Sequence replacements in a nanobody against an Emticicia LytTR domain

The target is an HTH LytTR-type domain-containing protein from Emticicia, and the sequence shown may be one domain of it. The site lies toward its C-terminus, on a short strand and the neighbouring helices and loops.

Target sequence: MKQPKIIQKIPREKKIILMESDNNYTIIHLSDGKKLLSGYNLKFYEDRTDNQSFMRLNRSEMINKTFVKLINLDEFSLTLNNGRRVHISRRRMKAFQAWI

Starting design, a 122-residue nanobody: QVQLQESGGGLVQAGGSLRLSCAASGNISNIVFTGWYRQAPGKERELVAGIRLSGKTDYADSVKGRFTISRDNAKNTVYLQMNSLKPEDTAVYYCAVGNSAGFRNAEDLSYWGQGTQVTVSS

This is the structural model for those sequences.
Amino acid sequence: MKQPKIIQKIPREKKIILMESDNNYTIIHLSDGKKLLSGYNLKFYEDRTDNQSFMRLNRSEMINKTFVKLINLDEFSLTLNNGRRVHISRRRMKAFQAWI
Amino acid sequence: QVQLQESGGGLVQAGGSLRLSCAASGNISNIVFTGWYRQAPGKERELVAGIRLSGKTDYADSVKGRFTISRDNAKNTVYLQMNSLKPEDTAVYYCAVGNSAGFRNAEDLSYWGQGTQVTVSS
């Protein structure tokens, strides 16, 4: 599927670390620390992103596998390379374990 | 804290077989990758074979078709079956585990065994 222009315009050397829900908008976190605000919701992006590289882990956050730094299955959490901690919802834990 | 115990190394003639074992104990619930790495004198430590939490396996090109990694979850043990051994396989073999998505570089691994010597004579 075609991505919105906001995604298409991301420079090749910058990568998406995660996407997070902000009401009906999506905040896109880039590898350089910058953020983009998209008018599409997180579900829209979940349906259009490569599920080999991205997985939604909870109601509000979809992460890029490449940026997973530390995984703590006991605490249902992981830490991304930017220091952000992300909760892995109970219902998604089995799928996460198969995906990682 | 994770303890890794390697076993099964030794001296074998070219064409022979060995089976390495890596038994894990301690706080093993967060391990998402187990791998065998080897280091020959004067060379960098390299990934030989790995097995992910999902069961997917990864092999160095130089060992594909000859080596097989497997896991026994009941015993918390990972095995490396090494067949058709060559003198070039001579190295110290290390078991290592990680709790991150990376495993290609040694720096991505959290815990290491002490190593077991494999020597393949011609």

All structures, and the effect of every sequence change, are computed rather than measured. Numbering is sequential along each chain. The target strand runs from K69 to N72, with K65, T66, L73, D74, Q97 and A98 in nearby helices and V68, N81 and I100 in loops. Each step modifies the best design so far, called the reference.

Step 1 makes two binder replacements, L53Q in CDR2 and S100D in CDR3. L53 rests against target Q97, while S100 only grazes target K69 and I71. Given this pair, the binder is predicted to bind worse. The variant has no reliable pose, and neither replacement can be singled out.

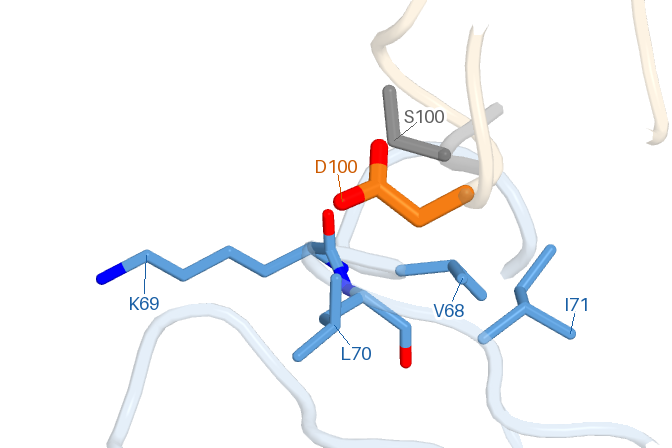
S100D, overlaid on the earlier pose, near target V68 to I71, with the old side chain gray, the new one orange and the target blue. Dashes in these pictures mark polar contacts in a single prediction; the discussion ignores those that don't recur across predictions.

Step 2 tests N99V in CDR3, where N99 shares a backbone hydrogen bond with target I71. The predicted effect is to reduce binding. No dependable pose emerges. Valine could make the same backbone bond, so that contact does not explain the decline.

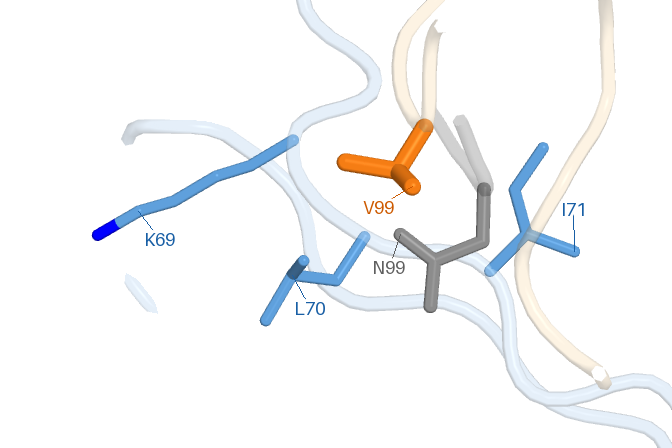
N99V beside target K69, L70 and I71.

Step 3 combines N30K in CDR1 with S100W. N30 hydrogen-bonds to target N72 and the backbone of L73 and D74, whereas S100 is hardly engaged. Introducing both gives a computed decline in binding. The placement becomes uncertain, perhaps because lysine cannot reproduce the short amide's bonds, though tryptophan's bulk may also matter.

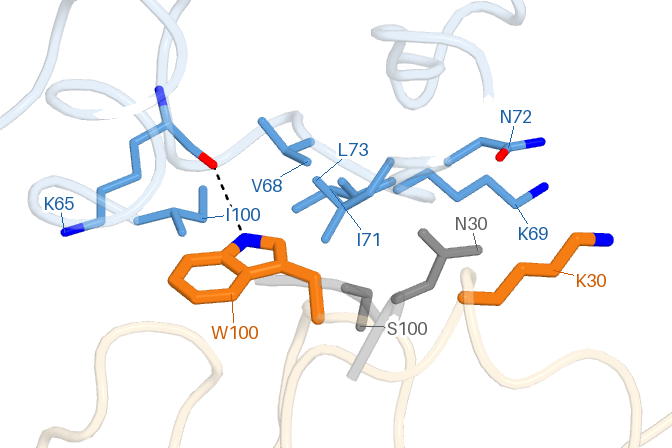
S100W and N30K with target residues including K69, I71, N72 and L73.

Step 4 pairs S29Y in CDR1 with S54G in CDR2. S29 hydrogen-bonds to target D74, and S54 lies against target A98. Against the reference, the pair loses on predicted binding. Without a trustworthy pose, the added ring and the deleted side chain are both possible causes.

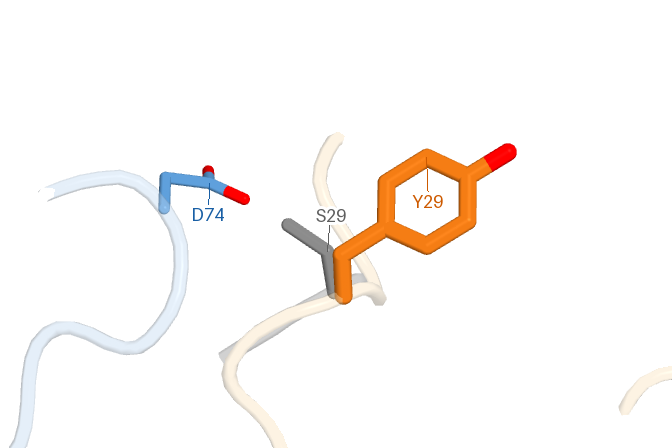
S29Y, overlaid on the earlier pose, beside target D74.

Step 5 applies N30R and N99G to the asparagines that bond to target N72 through D74 and to target I71, respectively. The prediction is weakened binding, so the starting design remains the reference. New contacts cannot be assigned. Arginine may be too long here, or glycine may loosen CDR3.

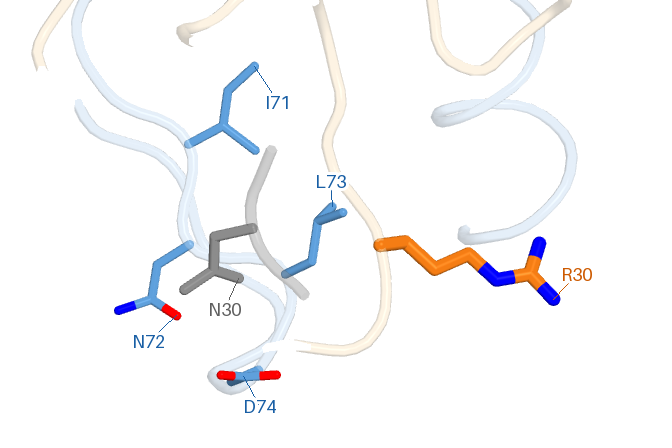
N30R, overlaid on the earlier pose, near target I71 to D74.

Step 6 tests S29V, removing the hydroxyl that bonds to target D74. With this replacement, the binder is predicted to bind better. V29 sits against D74, which suggests that a compact, branched side chain serves better here than a hydrogen bond that water could also supply. S29V enters the reference.

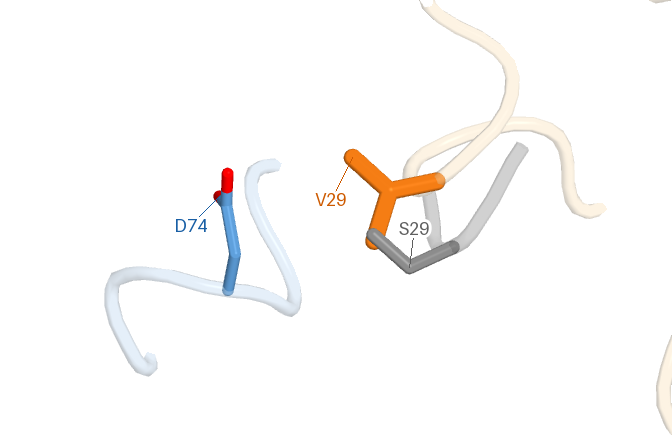
S29V beside target D74.

Step 7 combines V29H with R52Q in CDR2. V29 touches target D74, and R52 holds a positive charge close to that of target K65. The modelled effect is a sharp reduction in binding. The pose is unresolved. Any relief of repulsion appears to be outweighed, possibly by a poor fit of the histidine ring.

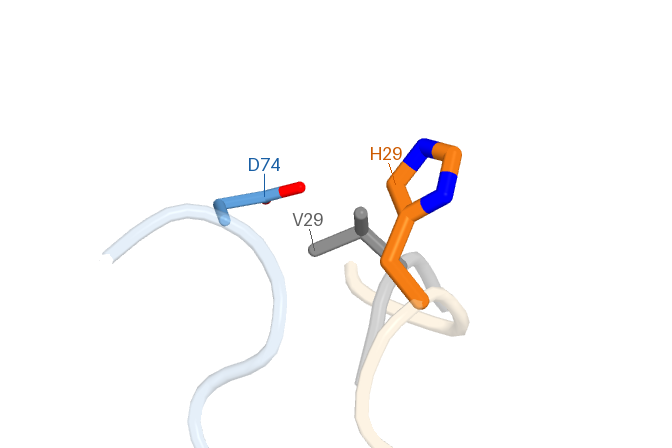
V29H beside target D74.

Step 8 makes N30F and S54R. In this reference, N30 contacts target I71 and N72 and bonds to the backbone of L73 and D74, while S54 meets target A98. Together they bring a large predicted decline in binding. No reliable pose remains. Phenylalanine cannot supply the amide's hydrogen bonds, and arginine may crowd its site.

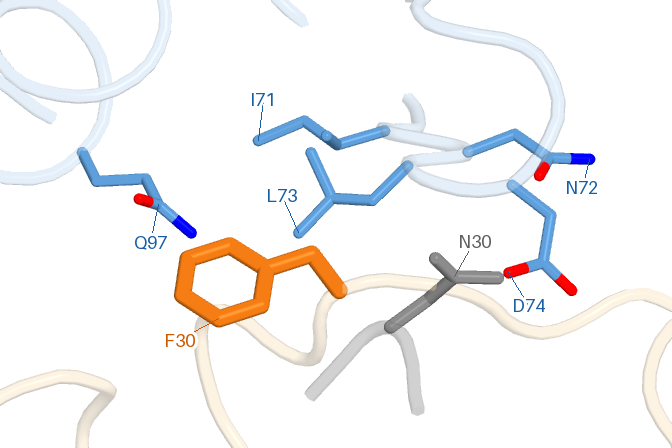
N30F with target I71 to D74 and Q97.

Step 9 tests V32M in CDR1, where valine nestles against target I71 and I100. Against the reference, it is expected to lose heavily on binding. The binder can no longer be placed with confidence. This hydrophobic patch plausibly suits a short, branched side chain better than a long, flexible one.

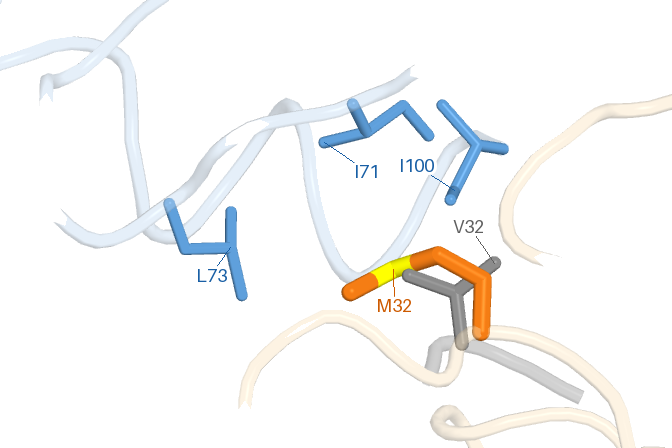
V32M among target I71, L73 and I100.

Step 10 pairs V29P with N99A. V29 contacts target D74, and N99 touches target L70 as well as bonding to I71. Binding is computed to be much weaker. The pose is uncertain, leaving open whether proline distorts CDR1, alanine removes support from CDR3, or both.

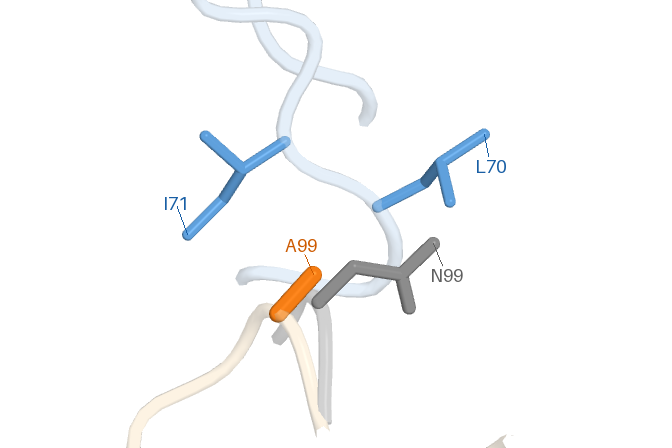
N99A, overlaid on the earlier pose, near target L70 and I71.

Step 11 makes N30I and S54R, at the residues facing target I71 through D74 and target A98, respectively. Given these, the binder is expected to bind far worse. There is no dependable pose. As in step 8, loss of the amide cannot be separated from addition of the arginine.

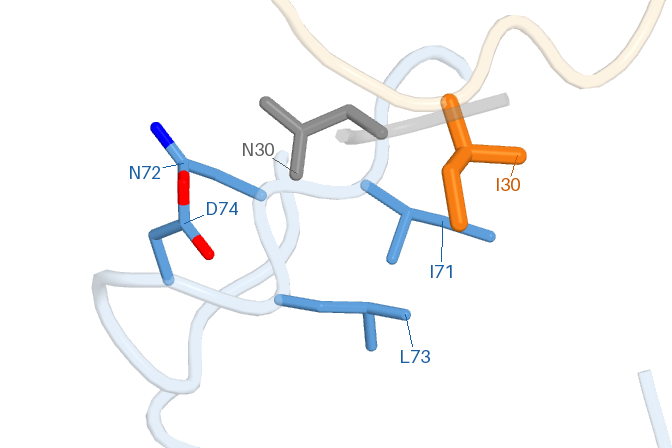
N30I near target I71 to D74.

Step 12 tests S100A, at a serine that now leans on target K69. Its expected effect is to reduce binding. The placement becomes unreliable. Only a hydroxyl is removed, so that group may help shape CDR3, although the contacts do not show how.

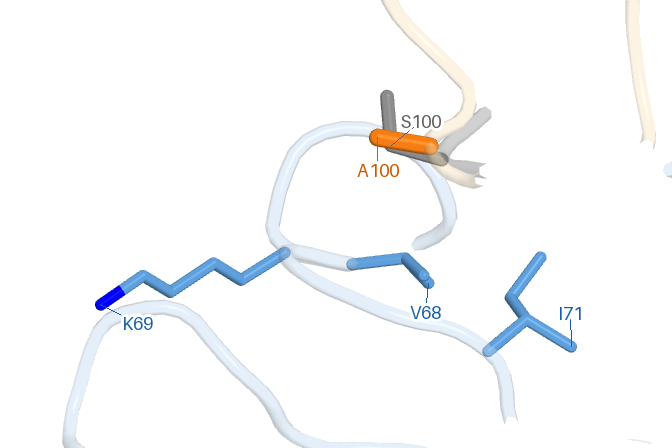
S100A with target V68, K69 and I71.

Step 13 combines S54T and S100G, at the serines touching target A98 and K69, respectively. Introducing them gives a steep fall in predicted binding. No settled pose is found. Glycine's flexibility or threonine's extra methyl group could be responsible.

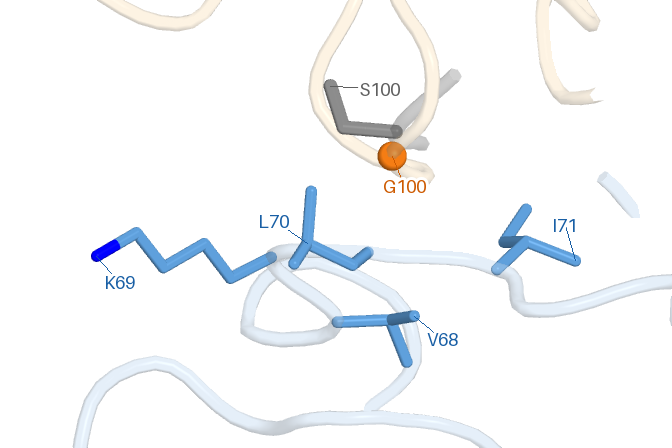
S100G near target V68 to I71.

Step 14 makes N30L and N99L, at two asparagines that together contact target L70 through D74. Against the reference, the pair loses on modelled binding by a wide margin. The variant lacks a credible pose. Leucine is roughly asparagine's shape, which suggests that polarity matters at one or both positions.

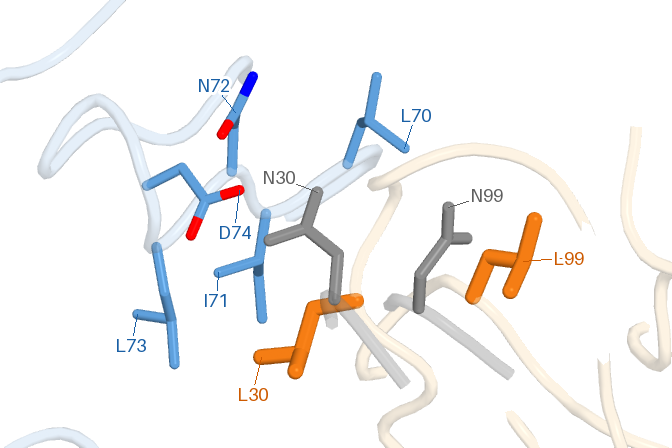
N30L and N99L along target L70 to D74.

Step 15 pairs V29S with D108Y in CDR3. V29 touches target D74, while D108 has no consistent target contact. The prediction is greatly weakened binding, and the S29V design remains the reference. The pose is indeterminate. Reversing step 6 probably contributes, but the tyrosine's own effect is not isolated.

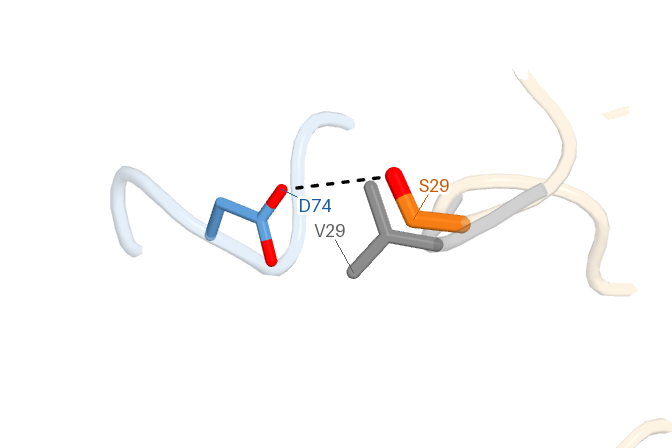
V29S beside target D74.

Step 16 makes the adjacent CDR3 replacements A101L and G102Y. A101 contacts target K65 and V68, and G102 has no stable partner. With both, the binder is predicted to bind better. L101 lies against target K65 and I100. Y102 contacts target K69 and N81 and hydrogen-bonds to N81 and the T66 backbone, while binder S100 loses its contact with K69. The larger side chains probably cover more of the target, though their shares cannot be separated. Both enter the reference.

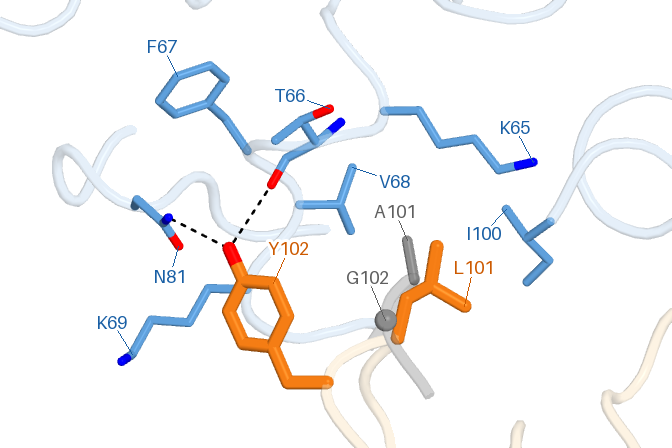
A101L and G102Y with target K65 to K69, N81 and I100.

Step 17 combines V29S and L101G, shrinking the side chain on target D74 and removing the one on target K65 and I100. The computed effect is a large reduction in binding, so neither is kept. S29 hydrogen-bonds to target D74, and G101 makes a backbone bond with target V68. However, binder N30 loses a hydrogen bond to D74, and binder V32 loses contact with target I100. The new polar bonds apparently fail to repay these losses and the missing nonpolar packing.

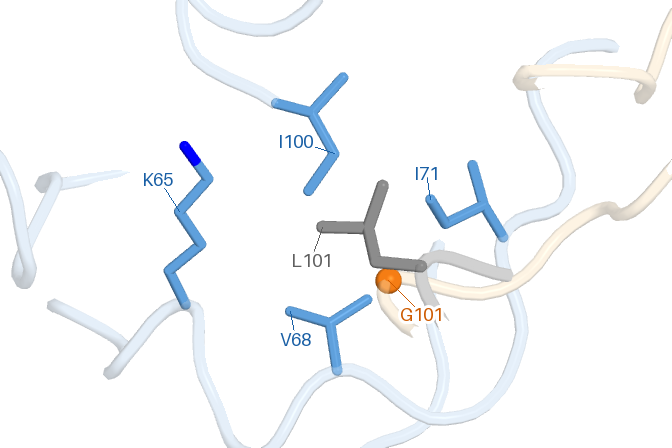
L101G with target K65, V68, I71 and I100.

Step 18 tests D108Y alone, at an aspartate that still has no regular contact with the target. Introducing it gives a large improvement in predicted binding, and it is kept. Y108 rests on target K69, while binder N99 and S100 gain hydrogen bonds to the backbone of target I71 and K69, respectively. The ring may lie along the lysine's aliphatic stem and help seat CDR3 on the strand. The contrast with step 15 could reflect the retained V29, the addition of L101 and Y102, or both.

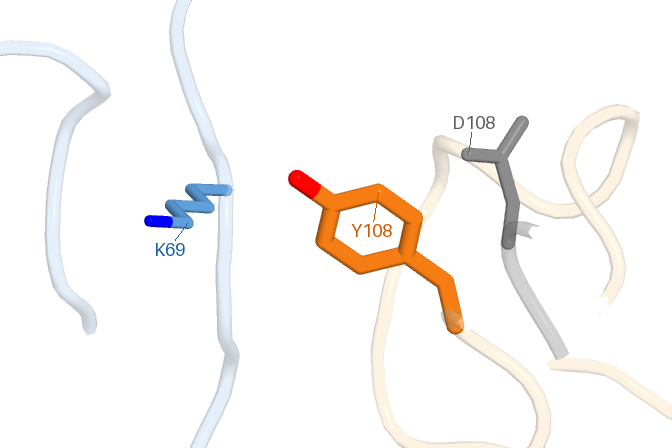
D108Y beside target K69.

The best design overall carries S29V, A101L, G102Y and D108Y. It is predicted to bind far better than the starting design, with a confidently modelled interface.

Final design: QVQLQESGGGLVQAGGSLRLSCAASGNIVNIVFTGWYRQAPGKERELVAGIRLSGKTDYADSVKGRFTISRDNAKNTVYLQMNSLKPEDTAVYYCAVGNSLYFRNAEYLSYWGQGTQVTVSS

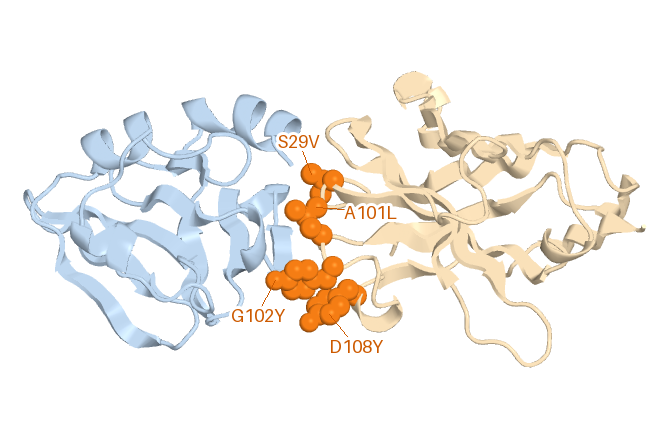
The final complex, with the target pale blue, the binder pale orange and the side chains that differ from the start as orange spheres.

The predictions favor a binder that hydrogen-bonds to the target backbone from K69 to D74 and surrounds those bonds with well-fitted packing. Small polar residues carry the bonds: binder N30 to target L73 and D74, N99 to target I71, and S100 to target K69. Compact valines suit binder position 29, against target D74, and position 32, against target I71, L73 and I100. CDR3 takes larger side chains, with leucine at 101 reaching target K65 and I100, tyrosine at 102 bonding to target T66 and N81, and both that ring and a tyrosine at 108 touching target K69. Binder L53 and S54 meet target Q97 and A98, though neither is tested alone.

The predictions disfavor methionine at binder position 32, valine at 99 and alanine at 100. On the less direct evidence of paired replacements, they also argue against giving up the amide at 30, placing a ring at 29, replacing the serine at 54, or putting glycine at 99 through 101.